The target, a focal adhesion kinase targeting (FAT) domain: MEPIPTARLDRTHDKVCDVTTSVVAVMLLFQGVQQAKIENYVDLVKKVGLELRTLLTSVDQLVPHFPPSTHREVEMADKVLSKDMAELVSALKLAERYSNTTLDNEYRKGMLSAAHILAMNAKNLLDVLDHVRIQHPHVKVYFSSSNRS

The starting design, a 74-residue minibinder: DDEDEFEWYEQMFELAYALLERLARARGIDPSYLERIFEYPREKFREPGDDEEAFREIFRIMMKYLRELLREAR

The predicted pose of the binder on its target:
Amino acid sequence: MEPIPTARLDRTHDKVCDVTTSVVAVMLLFQGVQQAKIENYVDLVKKVGLELRTLLTSVDQLVPHFPPSTHREVEMADKVLSKDMAELVSALKLAERYSNTTLDNEYRKGMLSAAHILAMNAKNLLDVLDHVRIQHPHVKVYFSSSNRS
Amino acid sequence: DDEDEFEWYEQMFELAYALLERLARARGIDPSYLERIFEYPREKFREPGDDEEAFREIFRIMMKYLRELLREAR
């Protein structure tokens, strides 16, 4: 497999990268649950939590610059992610409780389902942010952290 | 049960590809490079008799490229 060609972006950090990074972290959890023993799930869920916290902080910084008409949709997508994260933690606790039992595979699938739902809803937030940028181009300036300079 | 997991893999694969395309576009990389790289693995997903281990391996490779592109963006 040939490496993907790289043409570096200049050093501008785009807050959309925070959303993308969070989705990737959830996808790594999904991959890891399939391949790893229960003791590795905790580290993967912690990584997801850290990335989600960064993402939601970035969204909080963006929303005040959005037209008020967009706030409910963004805030609902945000709340859904918080709920999905809580469900992922609950799924982890069940997977830990029932590890090394005949129900291990059932609760491993619970982790996969929770991770899948979180990934899809994180992508939905990305899509919502994209729609706001398309319909309200003036907000694009706030997605770049270098804009504060 | 296994059908559900396979469907989740397909959706996660398509999600990973969409993110790769998005990052490539942000970096000024022609997305057709991604099509050429992953065309063969995507065909393997659609063939009768594909197994879960092959899908997991293709997904692992795609995640590797995503992580590299994200690392360079930060």
């Amino acid at each position: 497999m040939e490496p993907i060609p790289t043409a570096r972006l200049d050093r501008t950090h785009d807050k959309v990268c925070d959303v993308t990074t969070s989705v990737v972290a959830v996808m790594l959890l999904f991959q890891g649950v399939q391949q790893a023993k229960i003791e590795n799930y905790v580290d993967l869920v912690k990584k997801v939590g850290l990335e989600l916290r960064t993402l939601l902080t970035s969204v909080d910084q963006l929303v005040p610059h959005f037209p008020p008409s967009t706030h409910r949709e963004v805030e609902m997508a945000d709340k859904v992610l918080s709920k999905d994260m809580a469900e992922l933690v609950s799924a982890l606790k069940l997977a830990e409780r029932y590890s090394n039992t005949t129900l291990d595979n059932e609760y491993r699938k619970g982790m996969l389902s929770a991770a899948h739902i979180l990934a899809m809803n994180a992508k939905n937030l990305l899509d919502v942010l994209d729609h706001v940028r398309i319909q309200h181009p003036h907000v694009k300036v706030y997605f770049s952290s270098s804009n504060r300079s | 049960d296994d059908e559900d997991e396979f469907e989740w893999y397909e959706q996660m694969f398509e999600l990973a590809y969409a993110l790769l395309e998005r990052l490539a576009r942000a970096r000024g990389i022609d997305p057709s490079y991604l099509e050429r790289i992953f065309e063969y693995p995507r065909e393997k997903f659609r063939e009768p008799g594909d197994d879960e281990e092959a899908f997991r391996e293709i997904f692992r490779i795609m995640m590797k490229y995503l992580r590299e592109l994200l690392r360079e963006a930060r």

The site lay along the target's helices. It had a largely nonpolar middle, including Val23, Met27, Phe30, Leu112 and Ala119, bordered by polar residues such as Gln34, Arg108 and Asp130. The binder met it mainly with its first and third helices. Nothing here was measured: all structures and binding effects were predicted by computation. Each mutant of the binder was compared with the baseline, the best design up to that point.

The first mutant combined L20Q and R56K. Leu20 had only grazed the target's Ile4, and Arg56 its Gln34. The mutant was predicted to bind worse, and no reliable pose emerged. Such faint contacts did not explain the loss.

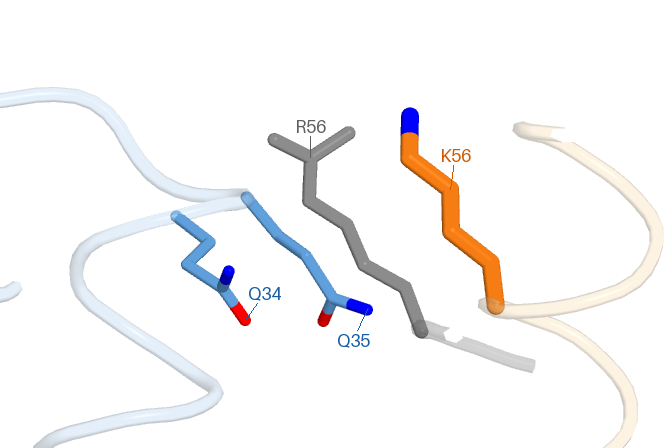
R56K overlaid on the baseline pose near target Gln34 and Gln35, with the old side chain gray, the new one orange and target residues blue. Dashes in these pictures mark polar contacts in a single prediction; the discussion ignores those that don't recur across predictions.

Next came L15R and A16R, in the first helix. Leu15 had nestled among the target's Val23, Met27, Ala119, Met120 and Lys123, and Ala16 had rested on Met27. The modelled interaction became far weaker, with no trustworthy placement. Long, charged side chains probably suited this greasy patch badly.

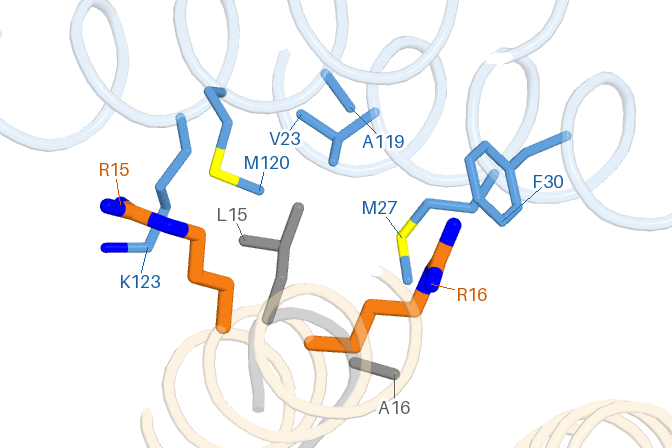
L15R and A16R overlaid on the baseline pose, with target Val23, Met27, Ala119, Met120 and Lys123.

W8S replaced a tryptophan that had covered the target's Phe30, Leu112, Ser113 and His116. This mutant underperformed in silico and could not be positioned with confidence. Serine may have been too short to engage that surface.

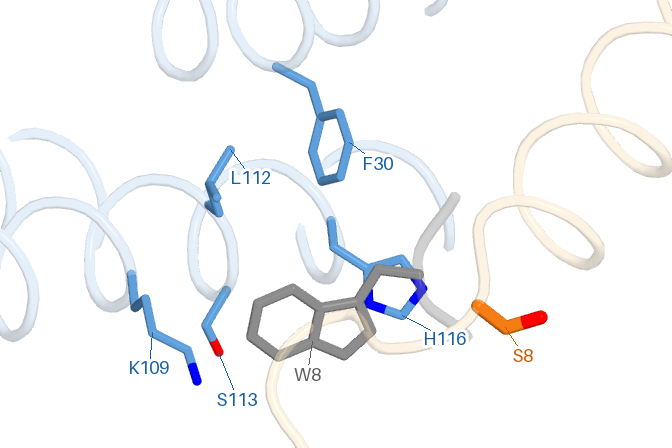
W8S overlaid on the baseline pose, with target Phe30, Leu112, Ser113 and His116.

E72N altered a third-helix glutamate that had leaned on the target's Thr6. Predicted binding was essentially unchanged, and the baseline stayed. Asn72 only brushed the target's Thr6 and Asp10, suggesting that this peripheral contact mattered little.

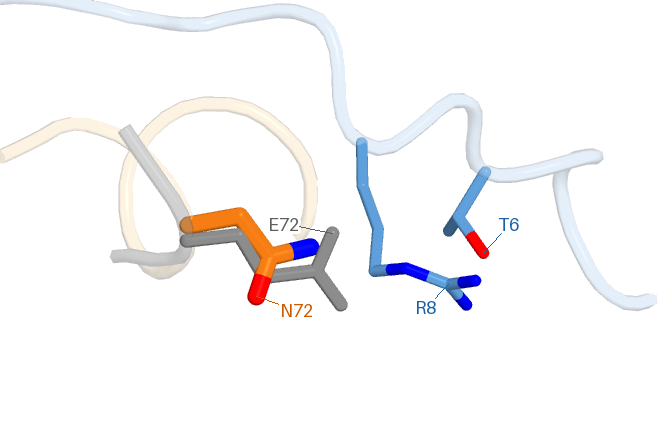
E72N beside target Thr6 and Arg8.

D4E was paired with M63V. Asp4 had lacked a steady partner, while Met63 had lain across the target's Val24, Met27 and Leu28. The mutant was a far better predicted binder and became the baseline. Glu4 just reached the target's Lys109, and Val63 kept Met27 and Leu28. The binder's Arg67 picked up the target's Val24, while its Leu70 moved from Val24 to Cys17. A compact valine may have let the third helix settle more closely, though neither mutation was tried alone.

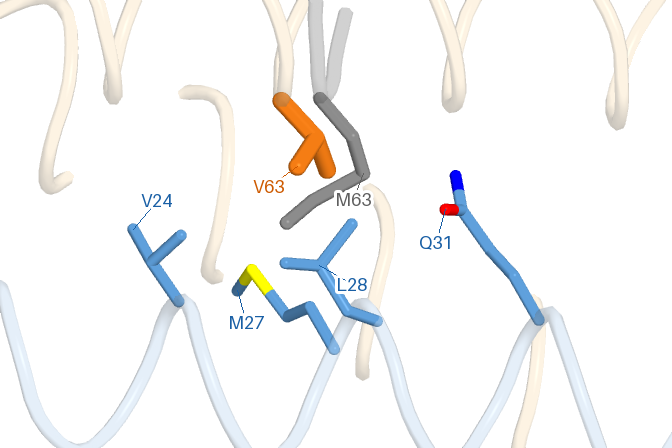
M63V with target Val24, Met27, Leu28 and Gln31.

L15I and R22I followed. Leu15 had occupied the patch around the target's Val23 and Met120. Arg22 had touched the target's Leu126 and formed a salt bridge with Asp130, close to the like-charged Arg133. The pair was far inferior by the score and yielded no dependable pose. Isoleucine could not replace the salt bridge, which was one plausible cause.

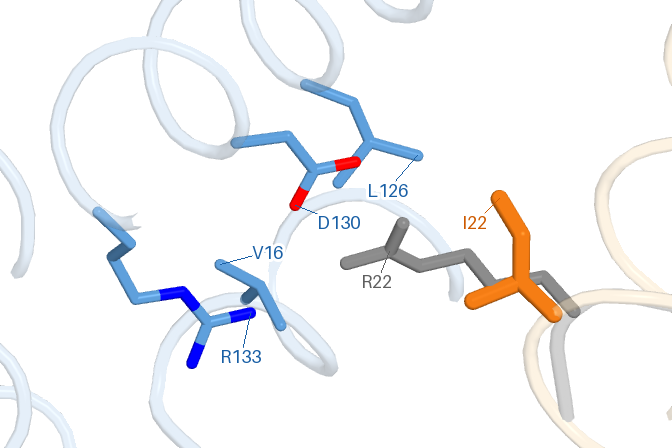
R22I overlaid on the baseline pose, with target Leu126, Asp130 and Arg133.

Another mutant carried L19Q and L66F. Leu19 had sat against the target's Thr20 and Val23, and Leu66 against its Val24. It was predicted to bind much worse, and its placement was uncertain. A polar amide on a mostly nonpolar surface, crowding by the phenyl ring, or both could have been responsible.

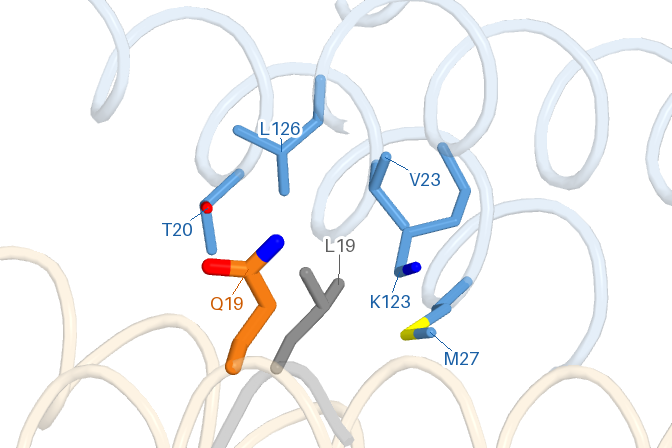
L19Q overlaid on the baseline pose, with target Thr20, Val23, Met27 and Lys123.

F59A removed a third-helix ring that had pressed on the target's Met27 and Gln31. The modelled interaction weakened sharply, leaving no credible pose. Alanine presumably left a gap over Met27, and perhaps in the binder's own core.

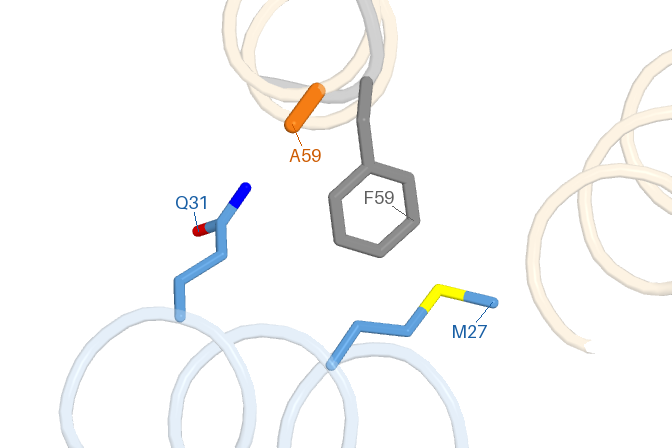
F59A overlaid on the baseline pose, with target Met27 and Gln31.

W8E was then combined with L15I. Trp8 had spanned the target's Phe30, Leu112, Ser113 and His116, and Leu15 its patch around Val23. The mutant performed about as well as the baseline in silico and was not carried forward. Glu8 still touched Phe30 and Ser113 and made a hydrogen bond to His116, which may have compensated for the ring as serine could not. Ile15 kept the leucine's partners except Met27. That tolerance pointed toward R22I as the likelier problem in the earlier pair.

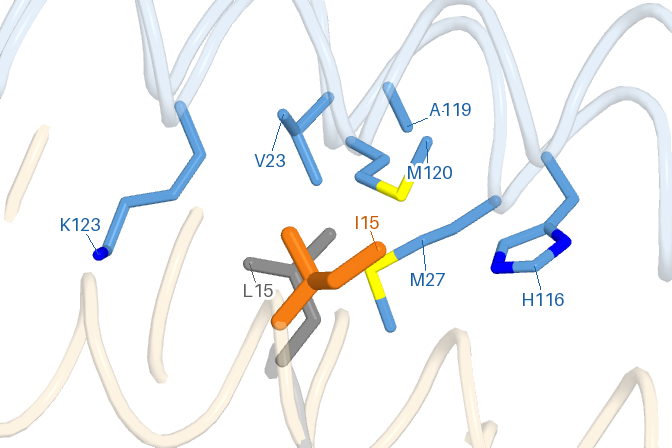
L15I with target Val23, Met27, Ala119, Met120 and Lys123.

F59D put an acid in place of the ring lying on the target's Met27 and Gln31. This was a much poorer predicted binder, without a well-defined pose. As with alanine, nonpolar bulk was lost, and burying a charge beside methionine probably added to the cost.

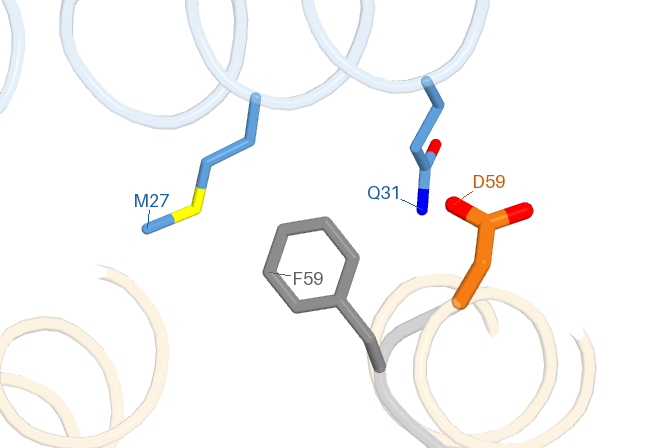
F59D overlaid on the baseline pose, with target Met27 and Gln31.

M12V shortened a first-helix residue that had reached the target's Met27, Phe30, His116 and Ala119. The mutant was predicted to bind better and took over as the baseline. Val12 retained only Phe30 and His116, but the binder's Tyr9 gained a hydrogen bond to the backbone of Phe30, and its Leu19 gained the target's Val19 and Lys123. The smaller side chain may have allowed its neighbours a closer fit.

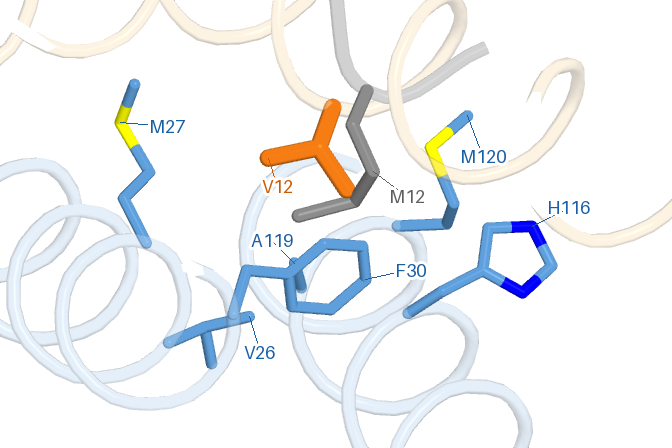
M12V with target Met27, Phe30, His116 and Ala119.

K64R and A73L came next. Lys64 had made no lasting contact, and Ala73 had skimmed the target's His13 and Cys17. The modelled interaction grew stronger, so both mutations entered the baseline. Arg64 still had no steady partner, whereas the backbone of Leu73 formed a hydrogen bond with His13. The binder's Glu4 gained a salt bridge to the target's Lys109. The target's Met27 now met binder Val12 and Phe13 instead of Ala16 and Met62. Since the new hydrogen bond did not use the leucine side chain, a small shift in seating seemed a possible explanation, with neither mutation isolated.

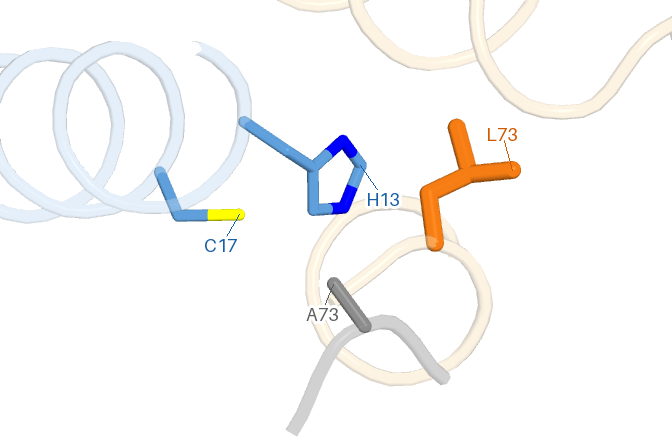
A73L beside target His13 and Cys17.

L19N was joined with V63A. Leu19 had contacted the target's Val19, Thr20 and Lys123, and Val63 its Met27 and Leu28. The mutant underperformed badly in silico, and no convincing pose was found. Asparagine, like glutamine earlier, may have been too polar at position 19, while alanine may have been too small to cover Leu28.

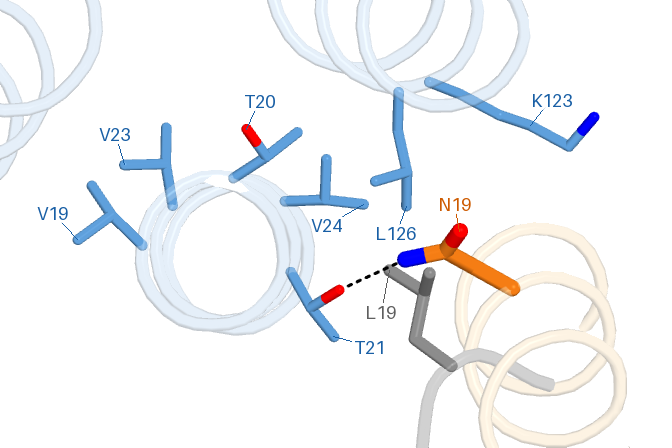
L19N overlaid on the baseline pose, with target Val19, Thr20, Val23 and Lys123.

In the mutant with R60E and L73W, Arg60 had rested on the target's Gln31, and Leu73 had supplied the backbone hydrogen bond to His13. The result was inferior by the score. Glu60 scarcely reached Gln31, and Trp73 lay on His13 and Cys17 without that bond. The binder's Val12 and Phe13 also lost the target's Met27. Either the charge reversal or the bulky ring might have disturbed the fit.

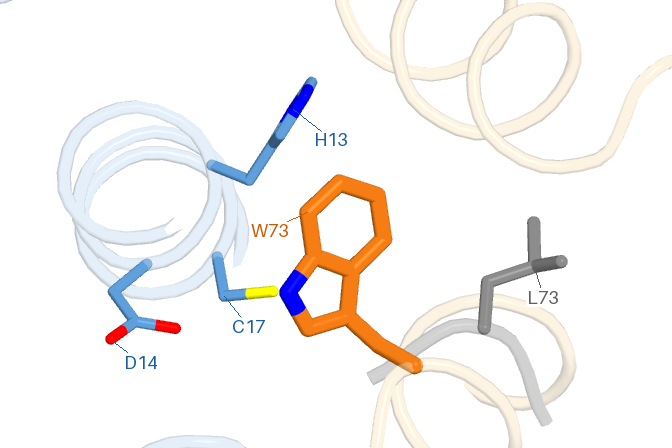
L73W with target His13, Asp14 and Cys17.

D2N accompanied L19G. Asp2 had been in faint contact with the target's Lys109, and Leu19 had lain against its Val19, Thr20 and Lys123. The modelled interaction held roughly steady, and the baseline was kept. Asn2 had no stable partner, Gly19 only grazed the target's Val16 and Thr20, and the binder's Ala16 picked up the target's Val23. Leucine thus appeared dispensable here, so the earlier losses probably reflected the amides or their companion mutations.

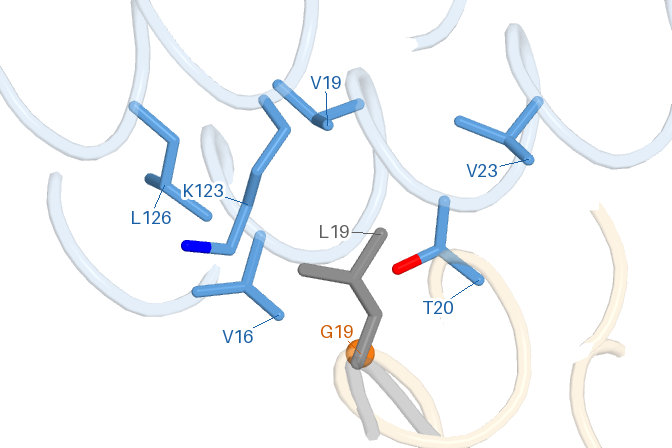
L19G with target Val16, Val19, Thr20, Val23 and Lys123.

A16G and R67Q were made together. Ala16 had lightly touched the target's Val23 and Met27, and Arg67 had stretched over its Val24 and Leu28. This mutant was a poorer predicted binder. Gly16 barely met Met27, Gln67 kept only Val24, and the binder's Leu23 lost the target's His13 and Cys17. Glutamine's shorter reach may have mattered, as may glycine's tendency to loosen a helix.

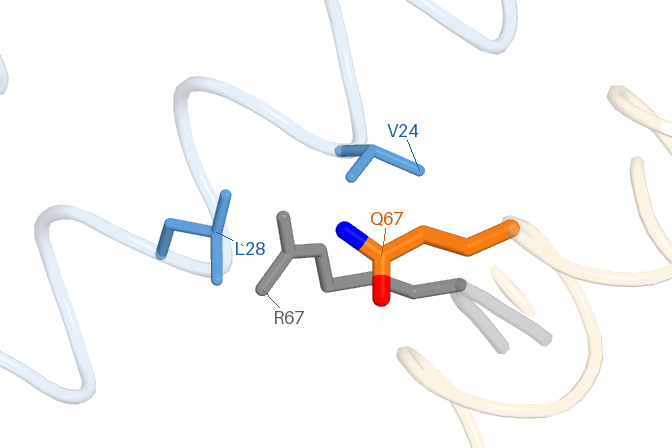
R67Q with target Val24 and Leu28.

L66A trimmed a leucine that by then rested on the target's Met27. Predicted binding was far worse, and the pose could not be resolved. With the earlier L66F pair in mind, this suggested a space that suited a medium-sized nonpolar side chain.

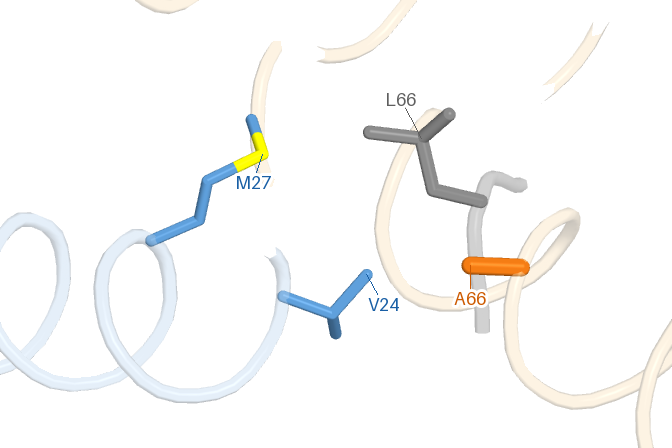
L66A overlaid on the baseline pose, with target Val24 and Met27.

Y9V was paired with R74Q. Tyr9 had touched the target's Phe30, Gln34 and Leu112 and hydrogen-bonded to the Phe30 backbone. Arg74 had hydrogen-bonded to the target's Thr21, near the like-charged Arg148. The modelled interaction became weaker. Val9 kept only its packing against Phe30, and Gln74 lay on the target's Cys17. The lost hydrogen bonds likely outweighed any relief from charge repulsion.

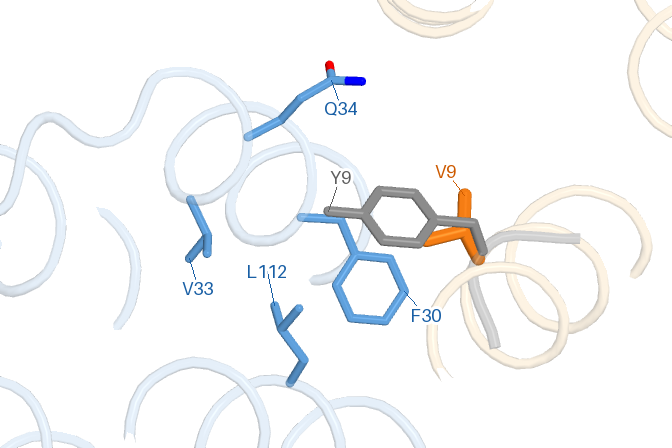
Y9V with target Phe30, Val33, Gln34 and Leu112.

Y9H and F59Y changed two aromatic residues. Tyr9 had made those same contacts around the target's Phe30, and Phe59 had covered its Met27, Phe30 and Gln31. The mutant was predicted to bind far worse. His9 kept only its packing on Phe30, whereas Tyr59 retained the phenylalanine's partners. The binder's Glu4 also lost its salt bridge to the target's Lys109. The missing tyrosine contacts offered one explanation, though the added hydroxyl at position 59 could also have been costly.

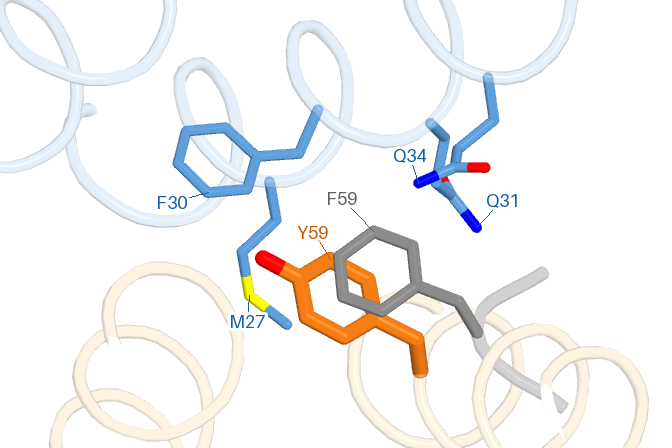
F59Y with target Met27, Phe30, Gln31 and Gln34.

The best design overall carried D4E, M12V, M63V, K64R and A73L. It was a far better predicted binder than the start, with a confidently modelled interface.

Its sequence: DDEEEFEWYEQVFELAYALLERLARARGIDPSYLERIFEYPREKFREPGDDEEAFREIFRIMVRYLRELLRELR

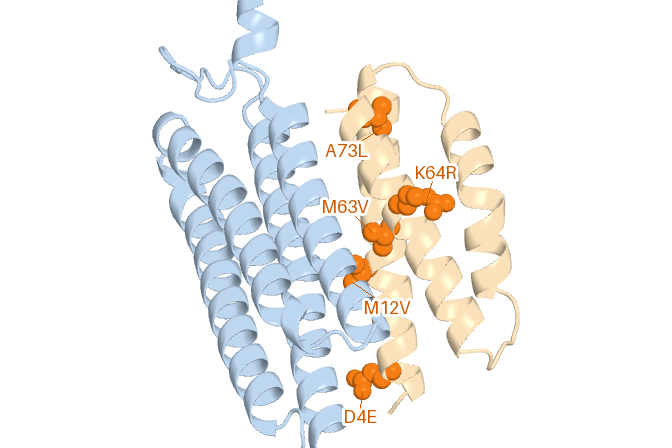
The whole final complex, with the target pale blue, the binder pale orange and side chains that differ from the start as orange spheres.

What did this target want from a binder? The predictions favored nonpolar cover for its Met27, Phe30 and Leu28, supplied by the binder's Phe59 and Leu66 alongside compact valines at 12 and 63. Single mutations supported the choices at 12, 59 and 66, while the case for Val63 rested on paired ones. Binder position 15 suited leucine or isoleucine against the target's Val23, Ala119 and Met120. Position 8 appeared to need enough reach to engage the target's Phe30 and His116, by a ring or a hydrogen-bonding glutamate.

Around that centre, again on evidence from pairs, the predictions favored keeping binder Tyr9 at the target's Phe30 backbone, Arg22 at Asp130, Glu4 at Lys109, Arg67 over Val24 and Leu28, and Leu73 beside His13. They argued against small residues at binder positions 59 and 66, an acid at 59 and serine at 8. Less certainly, they also disfavored arginines at 15 and 16, and amides at 19, where glycine was tolerated.